User: What is the target, and where does the binder sit on it?

Advisor: It is a DUF559 domain-containing protein from Blastococcus sp. DSM 46838, possibly just one domain of it. The binder, a nanobody, is modelled against two helical stretches and their neighbouring loops. No binding experiment underlies what follows; structures and outcomes alike are computed.

User: Here is the target: MALADGLAGSPQETRLRLLLHRSELPRPVAQFVVRTGDGFVARVDFGWPDRKVAVEYEGVWHGRRPQQVAADRRRLNRLREAGWIVVFVTAEDLHQPGLLVARVASALAP

And the starting nanobody: DVQLVESGGGLVQPGGSLRLSCAASESISNIPLLAWYRQGPGEQRELVAVILRGGRTDYADSVKGRFTISRDNAKNMVYLLMSNLRPEDTAVYYCNRINRGPWGQGTQVTVSS

Structure prediction before any mutation:
Amino acid sequence: MALADGLAGSPQETRLRLLLHRSELPRPVAQFVVRTGDGFVARVDFGWPDRKVAVEYEGVWHGRRPQQVAADRRRLNRLREAGWIVVFVTAEDLHQPGLLVARVASALAP
Amino acid sequence: DVQLVESGGGLVQPGGSLRLSCAASESISNIPLLAWYRQGPGEQRELVAVILRGGRTDYADSVKGRFTISRDNAKNMVYLLMSNLRPEDTAVYYCNRINRGPWGQGTQVTVSS
């Protein structure tokens, strides 16, 4: 089982968790591990497994190296190949909570 | 289920204004989020503006500063005031709540010289 490399509990991730919790959206599973028949795919910040939707907080990462960018790309490709829609949430998105919740609701729609 | 019926669309010249209305079949005072969406020809439906139960509003960047969403809980109405309209605002406009529900017929807005 590959260890998830994200740090839980950042102030912005906590704001996102509370925003999602208090919304009219179905309840997500925090820190959900995505798996397929081929094994582990990724651990996502918030997931709706029945709809294959993930929401992830995307912090600004200063000094990212090319291998880290490539690894992020491969992870996203694996999630997409497993049928998942991933919605990335930035700090700016948290200032517009209504738009953010509506965007996640659209991703949850069939 | 709350039924939402859109009206107020029409043909308008660039730079013009329109006010769209959305009539709800039952009380909207307890609905956490109401929104306007639009769908242009051959395009996917996109979110335009939202209004929260407490009155806070948020707008898509493409309409910020030009559109104003409001709600009148006593009349069970949601409004979208559109100013400085552009041809790219041409679309069918829909009112809906945050969760999926039945979409109304929408109201056509056409911005053309």
């Amino acid at each position: 089982m590959a260890l998830a490399d994200g740090l839980a509990g950042s102030p912005q991730e906590t704001r996102l968790r509370l925003l999602l919790h208090r919304s009219e959206l179905p309840r997500p599973v925090a820190q959900f591990v995505v798996r397929t028949g081929d094994g582990f795919v990724a651990r996502v910040d918030f997931g709706w497994p029945d709809r294959k939707v993930a929401v992830e907080y995307e912090g600004v990462w200063h000094g990212r190296r090319p291998q880290q960018v490539a690894a992020d790309r491969r992870r996203l490709n694996r999630l997409r190949e497993a049928g998942w829609i991933v919605v990335f949430v930035t700090a700016e998105d948290l200032h517009q909570p209504g738009l953010l919740v509506a965007r996640v609701a659209s991703a949850l729609a069939p | 289920d709350v039924q939402l019926v859109e009206s107020g669309g029409g043909l308008v010249q660039p730079g013009g204004s329109l006010r769209l209305s959305c009539a709800a079949s039952e009380s909207i005072s307890n609905i956490p989020l109401l929104a306007w969406y639009r769908q242009g020809p051959g395009e996917q439906r996109e979110l335009v503006a939202v209004i929260l139960r407490g009155g806070r509003t948020d707008y898509a960047d493409s309409v910020k500063g030009r559109f104003t969403i409001s709600r009148d809980n006593a009349k069970n109405m949601v409004y979208l005031l559109m100013s400085n309209l552009r041809p790219e605002d041409t679309a069918v406009y829909y009112c809906n709540r945050i969760n999926r529900g039945p979409w109304g017929q929408g109201t056509q807005v056409t911005v053309s010289s």

I number each chain sequentially, without an antibody scheme. Every mutation is in the binder and is made on the incumbent, the best design so far.

Leu33 in CDR1 rests on target Gly98. In which direction does Leu33Arg push predicted binding?

Advisor: Downward, with no reliable pose. This patch is largely nonpolar, so a charge probably finds no partner there.

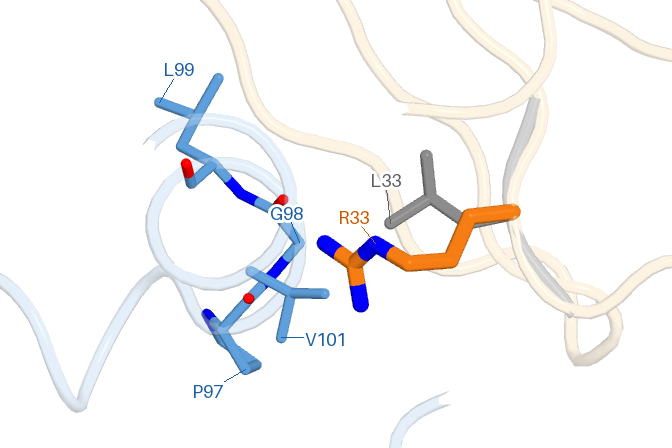
Leu33Arg overlaid on the incumbent's pose near target Gly98 and Val101, with the old side chain gray, the new orange and target residues blue. These views use one predicted model apiece and draw its polar contacts as dashes; the discussion ignores those that don't recur across predictions.

User: In CDR2, Leu52 touches target Gly98, while Arg56 hydrogen-bonds to the target's His95 backbone and lies against its Pro97. Ile98 in CDR3 meets target Val101, Ala102 and Ala105. Is Leu52Arg with Arg56Phe and Ile98Lys an improvement or a regression?

Advisor: A predicted regression, leaving the pose uncertain. Charges replacing greasy contacts could be responsible, as could the lost hydrogen bond.

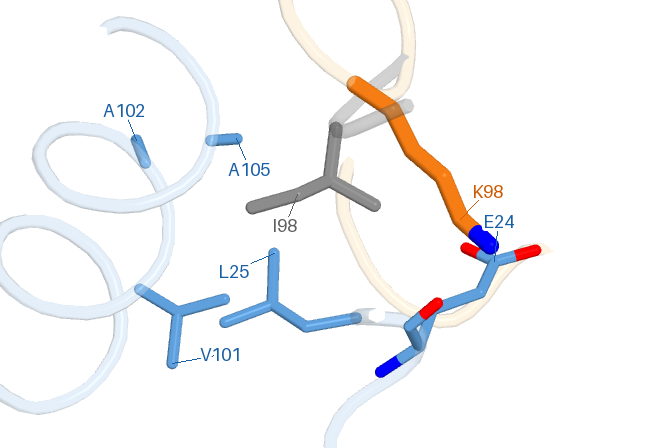
Ile98Lys overlaid on the incumbent's pose near target Val101, Ala102 and Ala105.

User: Asp58 in CDR2 contacts target Gln96 and Leu99 and hydrogen-bonds to the target's Gly98 backbone. Binder Tyr59 grazes the same Gln96 and Leu99, and Arg100 in CDR3 has no lasting contact. Would Asp58Glu with Tyr59Ala and Arg100Ala bind less well?

Advisor: No, it is predicted to bind better and becomes the incumbent. Glu58 lies along target Gln96 through Leu99, hydrogen-bonding to the backbone at both Gly98 and Leu99. The longer carboxylate plausibly reaches the exposed amides at this helix's start more easily. The alanines add no contacts, but may share the credit.

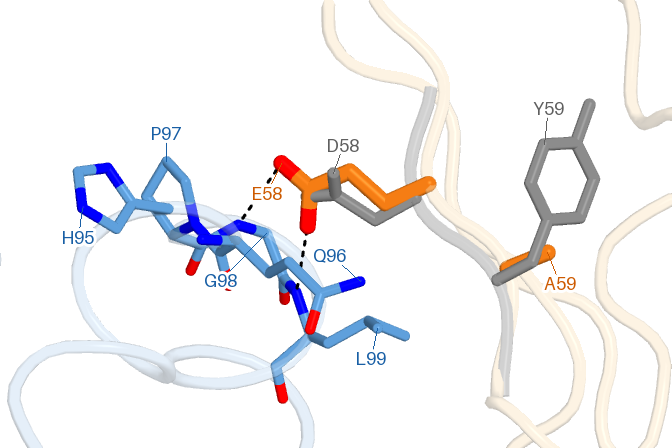
Asp58Glu and Tyr59Ala beside target His95 through Leu99.

User: Leu52 now only brushes target Gly98, Arg56 still bonds to target His95, and Glu58 holds the helix start. Does Leu52Val with Arg56Asp and Glu58Asp sacrifice binding strength?

Advisor: Yes, heavily, by prediction, and no clear pose emerges. Asp58 supported a pose in the starting design, so the other mutations probably contribute.

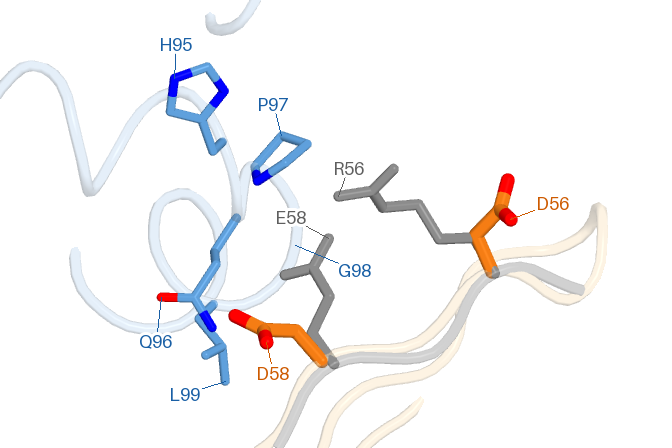
Glu58Asp and Arg56Asp overlaid on the incumbent's pose near target His95 through Leu99.

User: Val50 in CDR2 sits against target Gly98 and Leu99. Summarise the consequence of Val50Tyr.

Advisor: Greatly reduced predicted binding, without a trustworthy pose. The ring is probably too large for a spot so close to the helix.

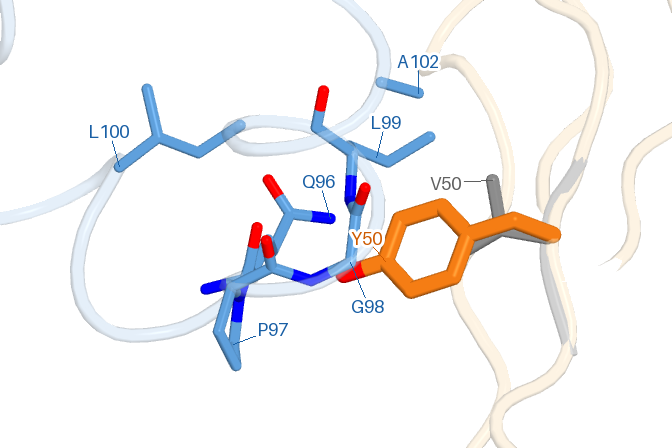
Val50Tyr overlaid on the incumbent's pose near target Gly98, Leu99 and Ala102.

User: Asn99 in CDR3 skims target Glu24, Leu25, Pro26 and Ala105. Will Asn99Tyr, with Val50Gly and Glu58Arg at the helix start, engage the target more strongly?

Advisor: No, far less strongly in the prediction, which settles on no pose. Glycine gives up the valine's packing, and arginine cannot accept the glutamate's hydrogen bonds, though no single cause is isolated.

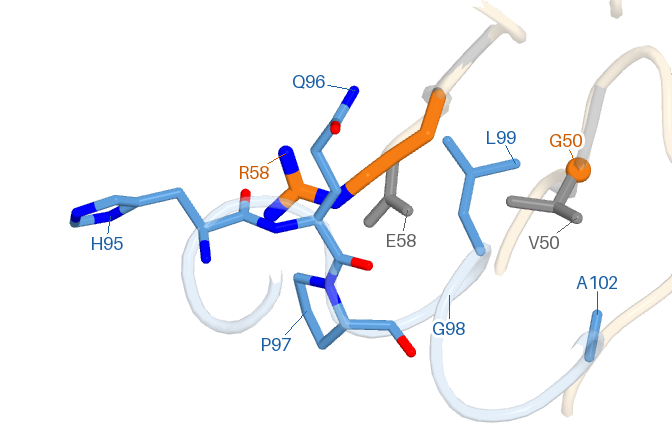
Glu58Arg and Val50Gly overlaid on the incumbent's pose near target His95 through Leu99.

User: Back to Arg56 and its bond to target His95. Which way does Arg56Lys push binding?

Advisor: Nowhere; predicted binding stays about level, and the incumbent stands. Lys56 loses the bond and just grazes target Pro97, so that bond seems dispensable, at least with a long, positive side chain in place.

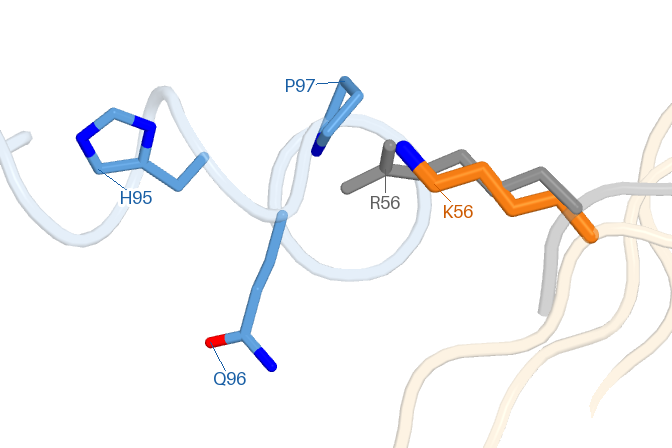
Arg56Lys beside target His95, Gln96 and Pro97.

User: Pro32 in CDR1 leans on target Glu24, Val50 on target Gly98 and Leu99, and Ile98 now on target Glu24, Ala102 and Ala105. Is Pro32Ala with Val50Ile and Ile98Gln an improvement or a regression?

Advisor: A large predicted regression, with no dependable pose. Glutamine may suit the nonpolar helix face poorly, or isoleucine may crowd it.

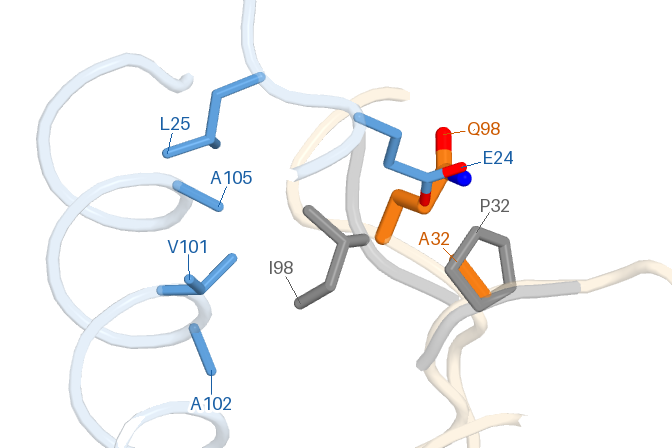
Ile98Gln and Pro32Ala overlaid on the incumbent's pose near target Glu24, Ala102 and Ala105.

User: Pro32 and Asn99 both adjoin target Glu24, and Glu58 bonds to the helix start. Would Pro32Arg with Glu58Asp and Asn99Asp bind less well?

Advisor: Yes, much less well by prediction, and the placement is unresolved. Asp58 has less reach, and Asp99 may repel target Glu24. Any attraction from Arg32 apparently fails to compensate.

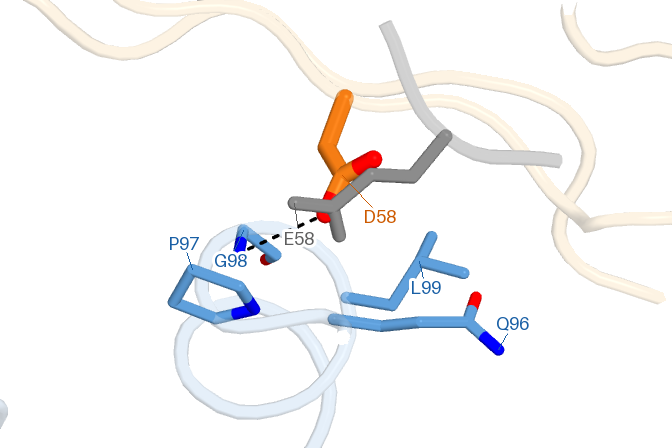
Glu58Asp beside target Gln96 through Leu99.

User: Ala59 in CDR2 hardly touches target Gln96 and Leu99. Does Ala59Gly sacrifice strength?

Advisor: Yes, predicted strength falls, even though Gly59 gains a backbone hydrogen bond to target Gln96. The contacts don't explain this; perhaps glycine loosens the segment carrying Glu58.

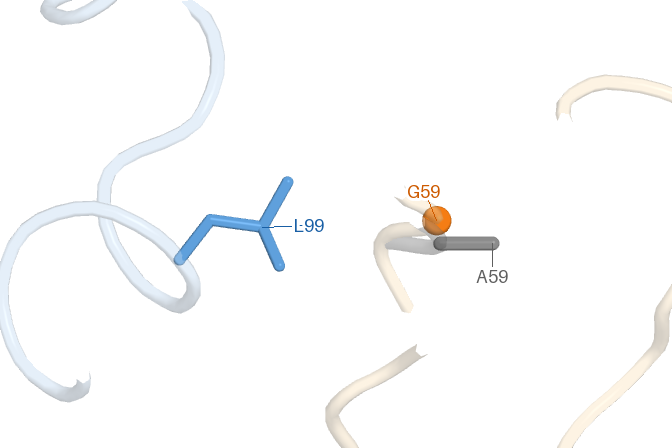
Ala59Gly beside target Leu99.

User: Arg97 in CDR3 forms a salt bridge with target Glu24. Summarise the consequence of Arg97Gly.

Advisor: Essentially unaltered predicted binding, so the incumbent stays. The bridge disappears, Ile98 leaves target Ala102 and Ala105, and Glu58 leaves target Pro97. Meanwhile Leu33 reaches target Ala102, and framework Tyr37 bonds to that alanine's backbone and touches target Ser106. These gains may offset the losses.

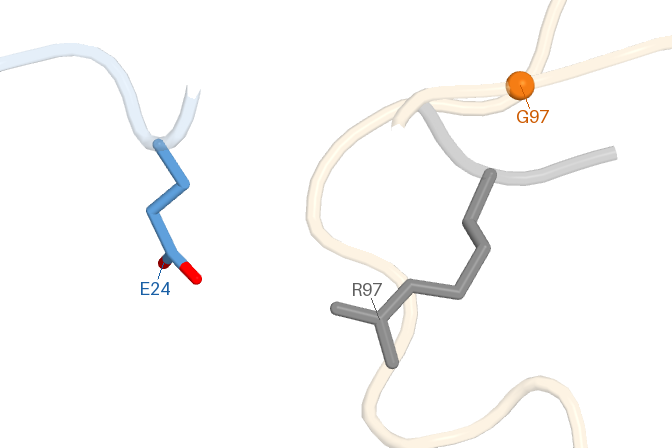
Arg97Gly beside target Glu24.

User: Pro32 meets target Glu24, and Glu58 and Ala59 face target Gln96 and Leu99. Will Pro32Met with Glu58Tyr and Ala59Arg engage more strongly?

Advisor: No, far less strongly as modelled, with no convincing pose. Losing the carboxylate at the helix start is a plausible cause, though all three mutations add bulk.

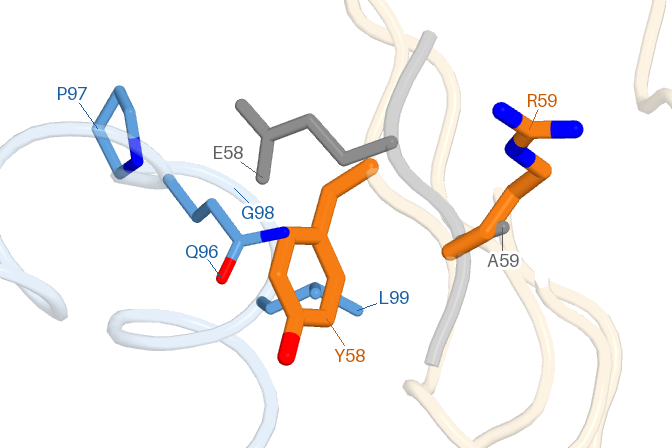
Glu58Tyr and Ala59Arg overlaid on the incumbent's pose near target Gln96 through Leu99.

User: Pro32, Ile98 and Asn99 all border target Glu24, with the last two also reaching target Ala105. In which direction does Pro32Asp with Ile98Phe and Asn99Asp push binding?

Advisor: Steeply downward, in a prediction that finds no firm pose. The new acids may repel target Glu24, and the ring may not fit against the helix.

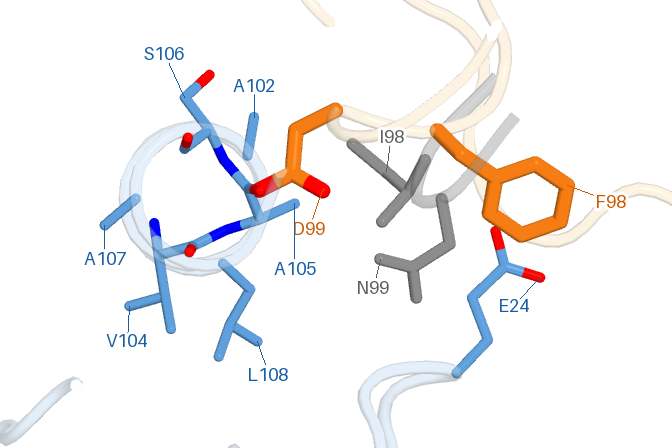
Ile98Phe and Asn99Asp overlaid on the incumbent's pose near target Glu24, Ala102 and Ala105.

User: Glu58 bonds to the backbone of target Gly98 and Leu99. Is Glu58His alone an improvement or a regression?

Advisor: A large predicted regression, with the pose in doubt. This isolates the position and suggests that the helix start needs a carboxylate, which a mostly neutral ring cannot imitate.

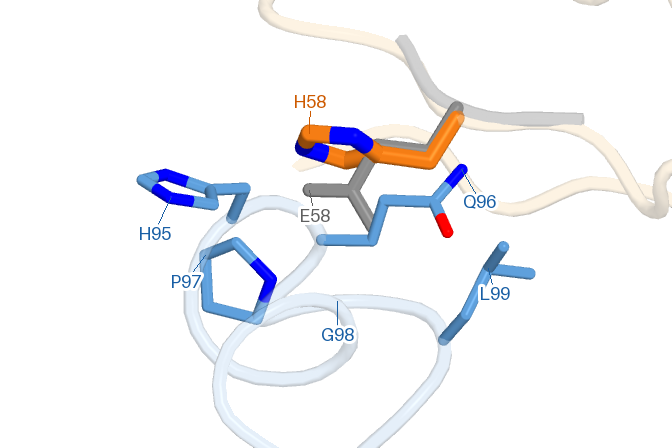
Glu58His overlaid on the incumbent's pose near target His95 through Leu99.

User: Pro32 rests on target Glu24. Would Pro32Ser bind less well?

Advisor: No, about as well by prediction, and proline is kept. Ser32 preserves the contact and hydrogen-bonds to target Glu24, perhaps making up for the lost rigidity.

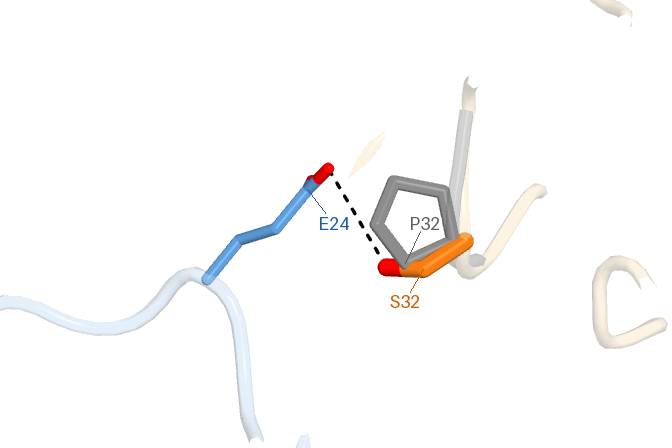
Pro32Ser beside target Glu24.

User: Leu52 makes only glancing contact with target Gly98. Does Leu52Ser sacrifice strength?

Advisor: Yes, predicted strength drops sharply, and no secure pose remains. So faint a contact hardly explains that; leucine may support the binder's own loops or shield the interface edge.

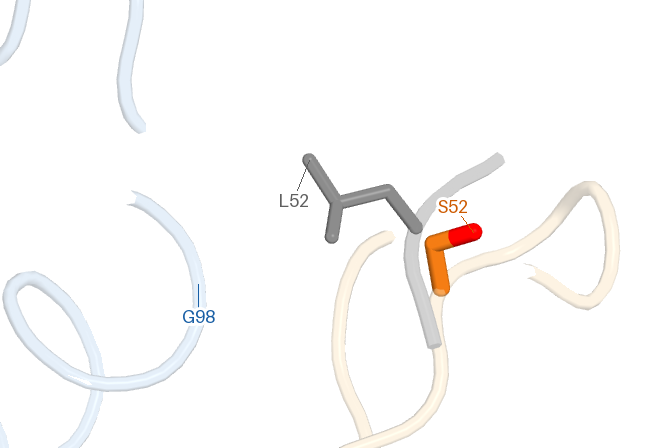
Leu52Ser beside target Gly98.

User: Leu33 currently touches target Gly98 and Val101. Summarise the consequence of Leu33Phe.

Advisor: Enhanced predicted binding, making this the incumbent. Phe33 keeps those contacts and extends to target Leu19 and Ser23. Ile98 shifts onto target Val101 and off Glu24 and Ala105, while Val50 loses target Leu99. The ring probably fills a nonpolar hollow between the helices, which would also explain why arginine fares badly.

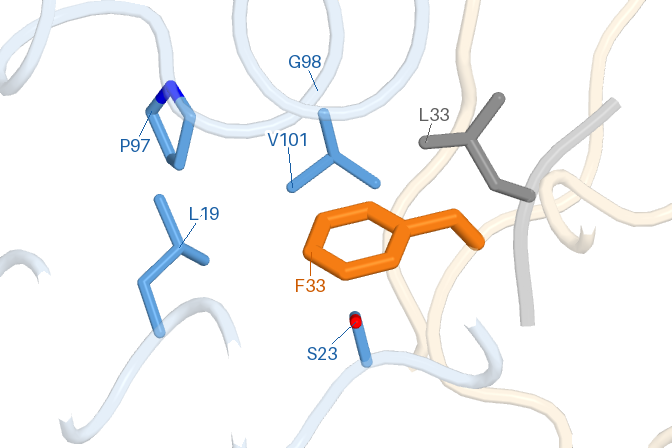
Leu33Phe among target Leu19, Ser23, Pro97, Gly98 and Val101.

User: Asn99 lightly brushes target Glu24, Leu25 and Pro26. Will Asn99Gly engage more strongly?

Advisor: Yes, more strongly by prediction, and it takes over as incumbent. Gly99 only skims target Glu24, Leu25 and Ala105, so contacts offer little explanation. Glycine may let CDR3 settle with less strain.

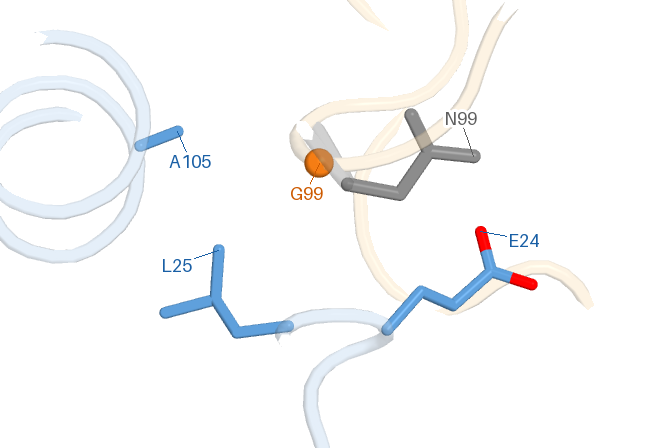
Asn99Gly beside target Glu24, Leu25 and Ala105.

User: Ile31 in CDR1 scarcely reaches target Glu24. Which way does Ile31Gly push binding?

Advisor: Far downward in the prediction, with no well-defined pose. Its target contact seems too slight to account for this, so isoleucine may brace the loop presenting Pro32 and Phe33.

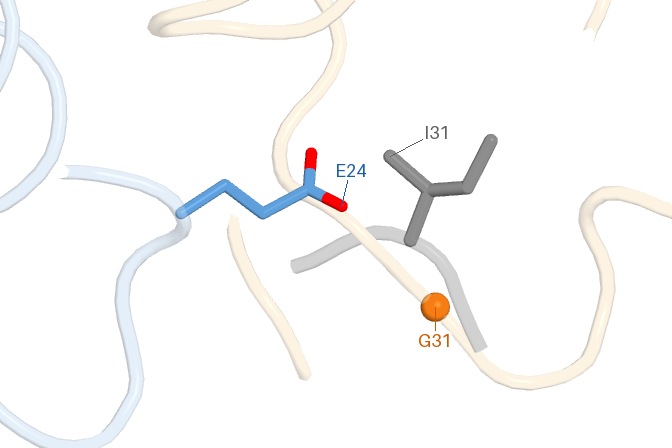
Ile31Gly overlaid on the incumbent's pose near target Glu24.

User: Which design comes out best?

Advisor: The one carrying Leu33Phe, Asp58Glu, Tyr59Ala, Asn99Gly and Arg100Ala. It is predicted to bind far better than the start, with a confidently modelled interface.

Its sequence is: DVQLVESGGGLVQPGGSLRLSCAASESISNIPFLAWYRQGPGEQRELVAVILRGGRTEAADSVKGRFTISRDNAKNMVYLLMSNLRPEDTAVYYCNRIGAGPWGQGTQVTVSS

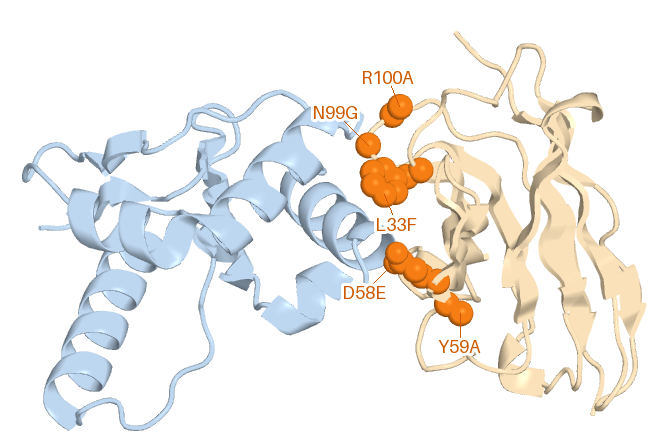
The final complex, with the target pale blue, the binder pale orange and side chains that differ from the start as orange spheres.

User: So what does this target want from a binder?

Advisor: The predictions favor glutamate at binder position 58, accepting backbone hydrogen bonds from target Gly98 and Leu99, and phenylalanine at 33, spanning target Leu19, Ser23, Gly98 and Val101. Aliphatic side chains complete the core: Val50 on target Gly98, Leu47 on target Leu99 and Ala102, and Ile98 on target Val101 and Ala102.

At the binder's edges, they favor glycine at 99 and accept proline or serine at 32 and arginine or lysine at 56. Arg97's salt bridge to target Glu24 appears optional.

They disfavor a positive charge at binder position 33, a large ring at 50, loss of the acid at 58, and glycine at 59. Acids near target Glu24 and polar replacements for Ile98 are suspect, though seen only in combinations. They also favor keeping binder Ile31 and Leu52, which hardly touch the target yet are costly to pare down.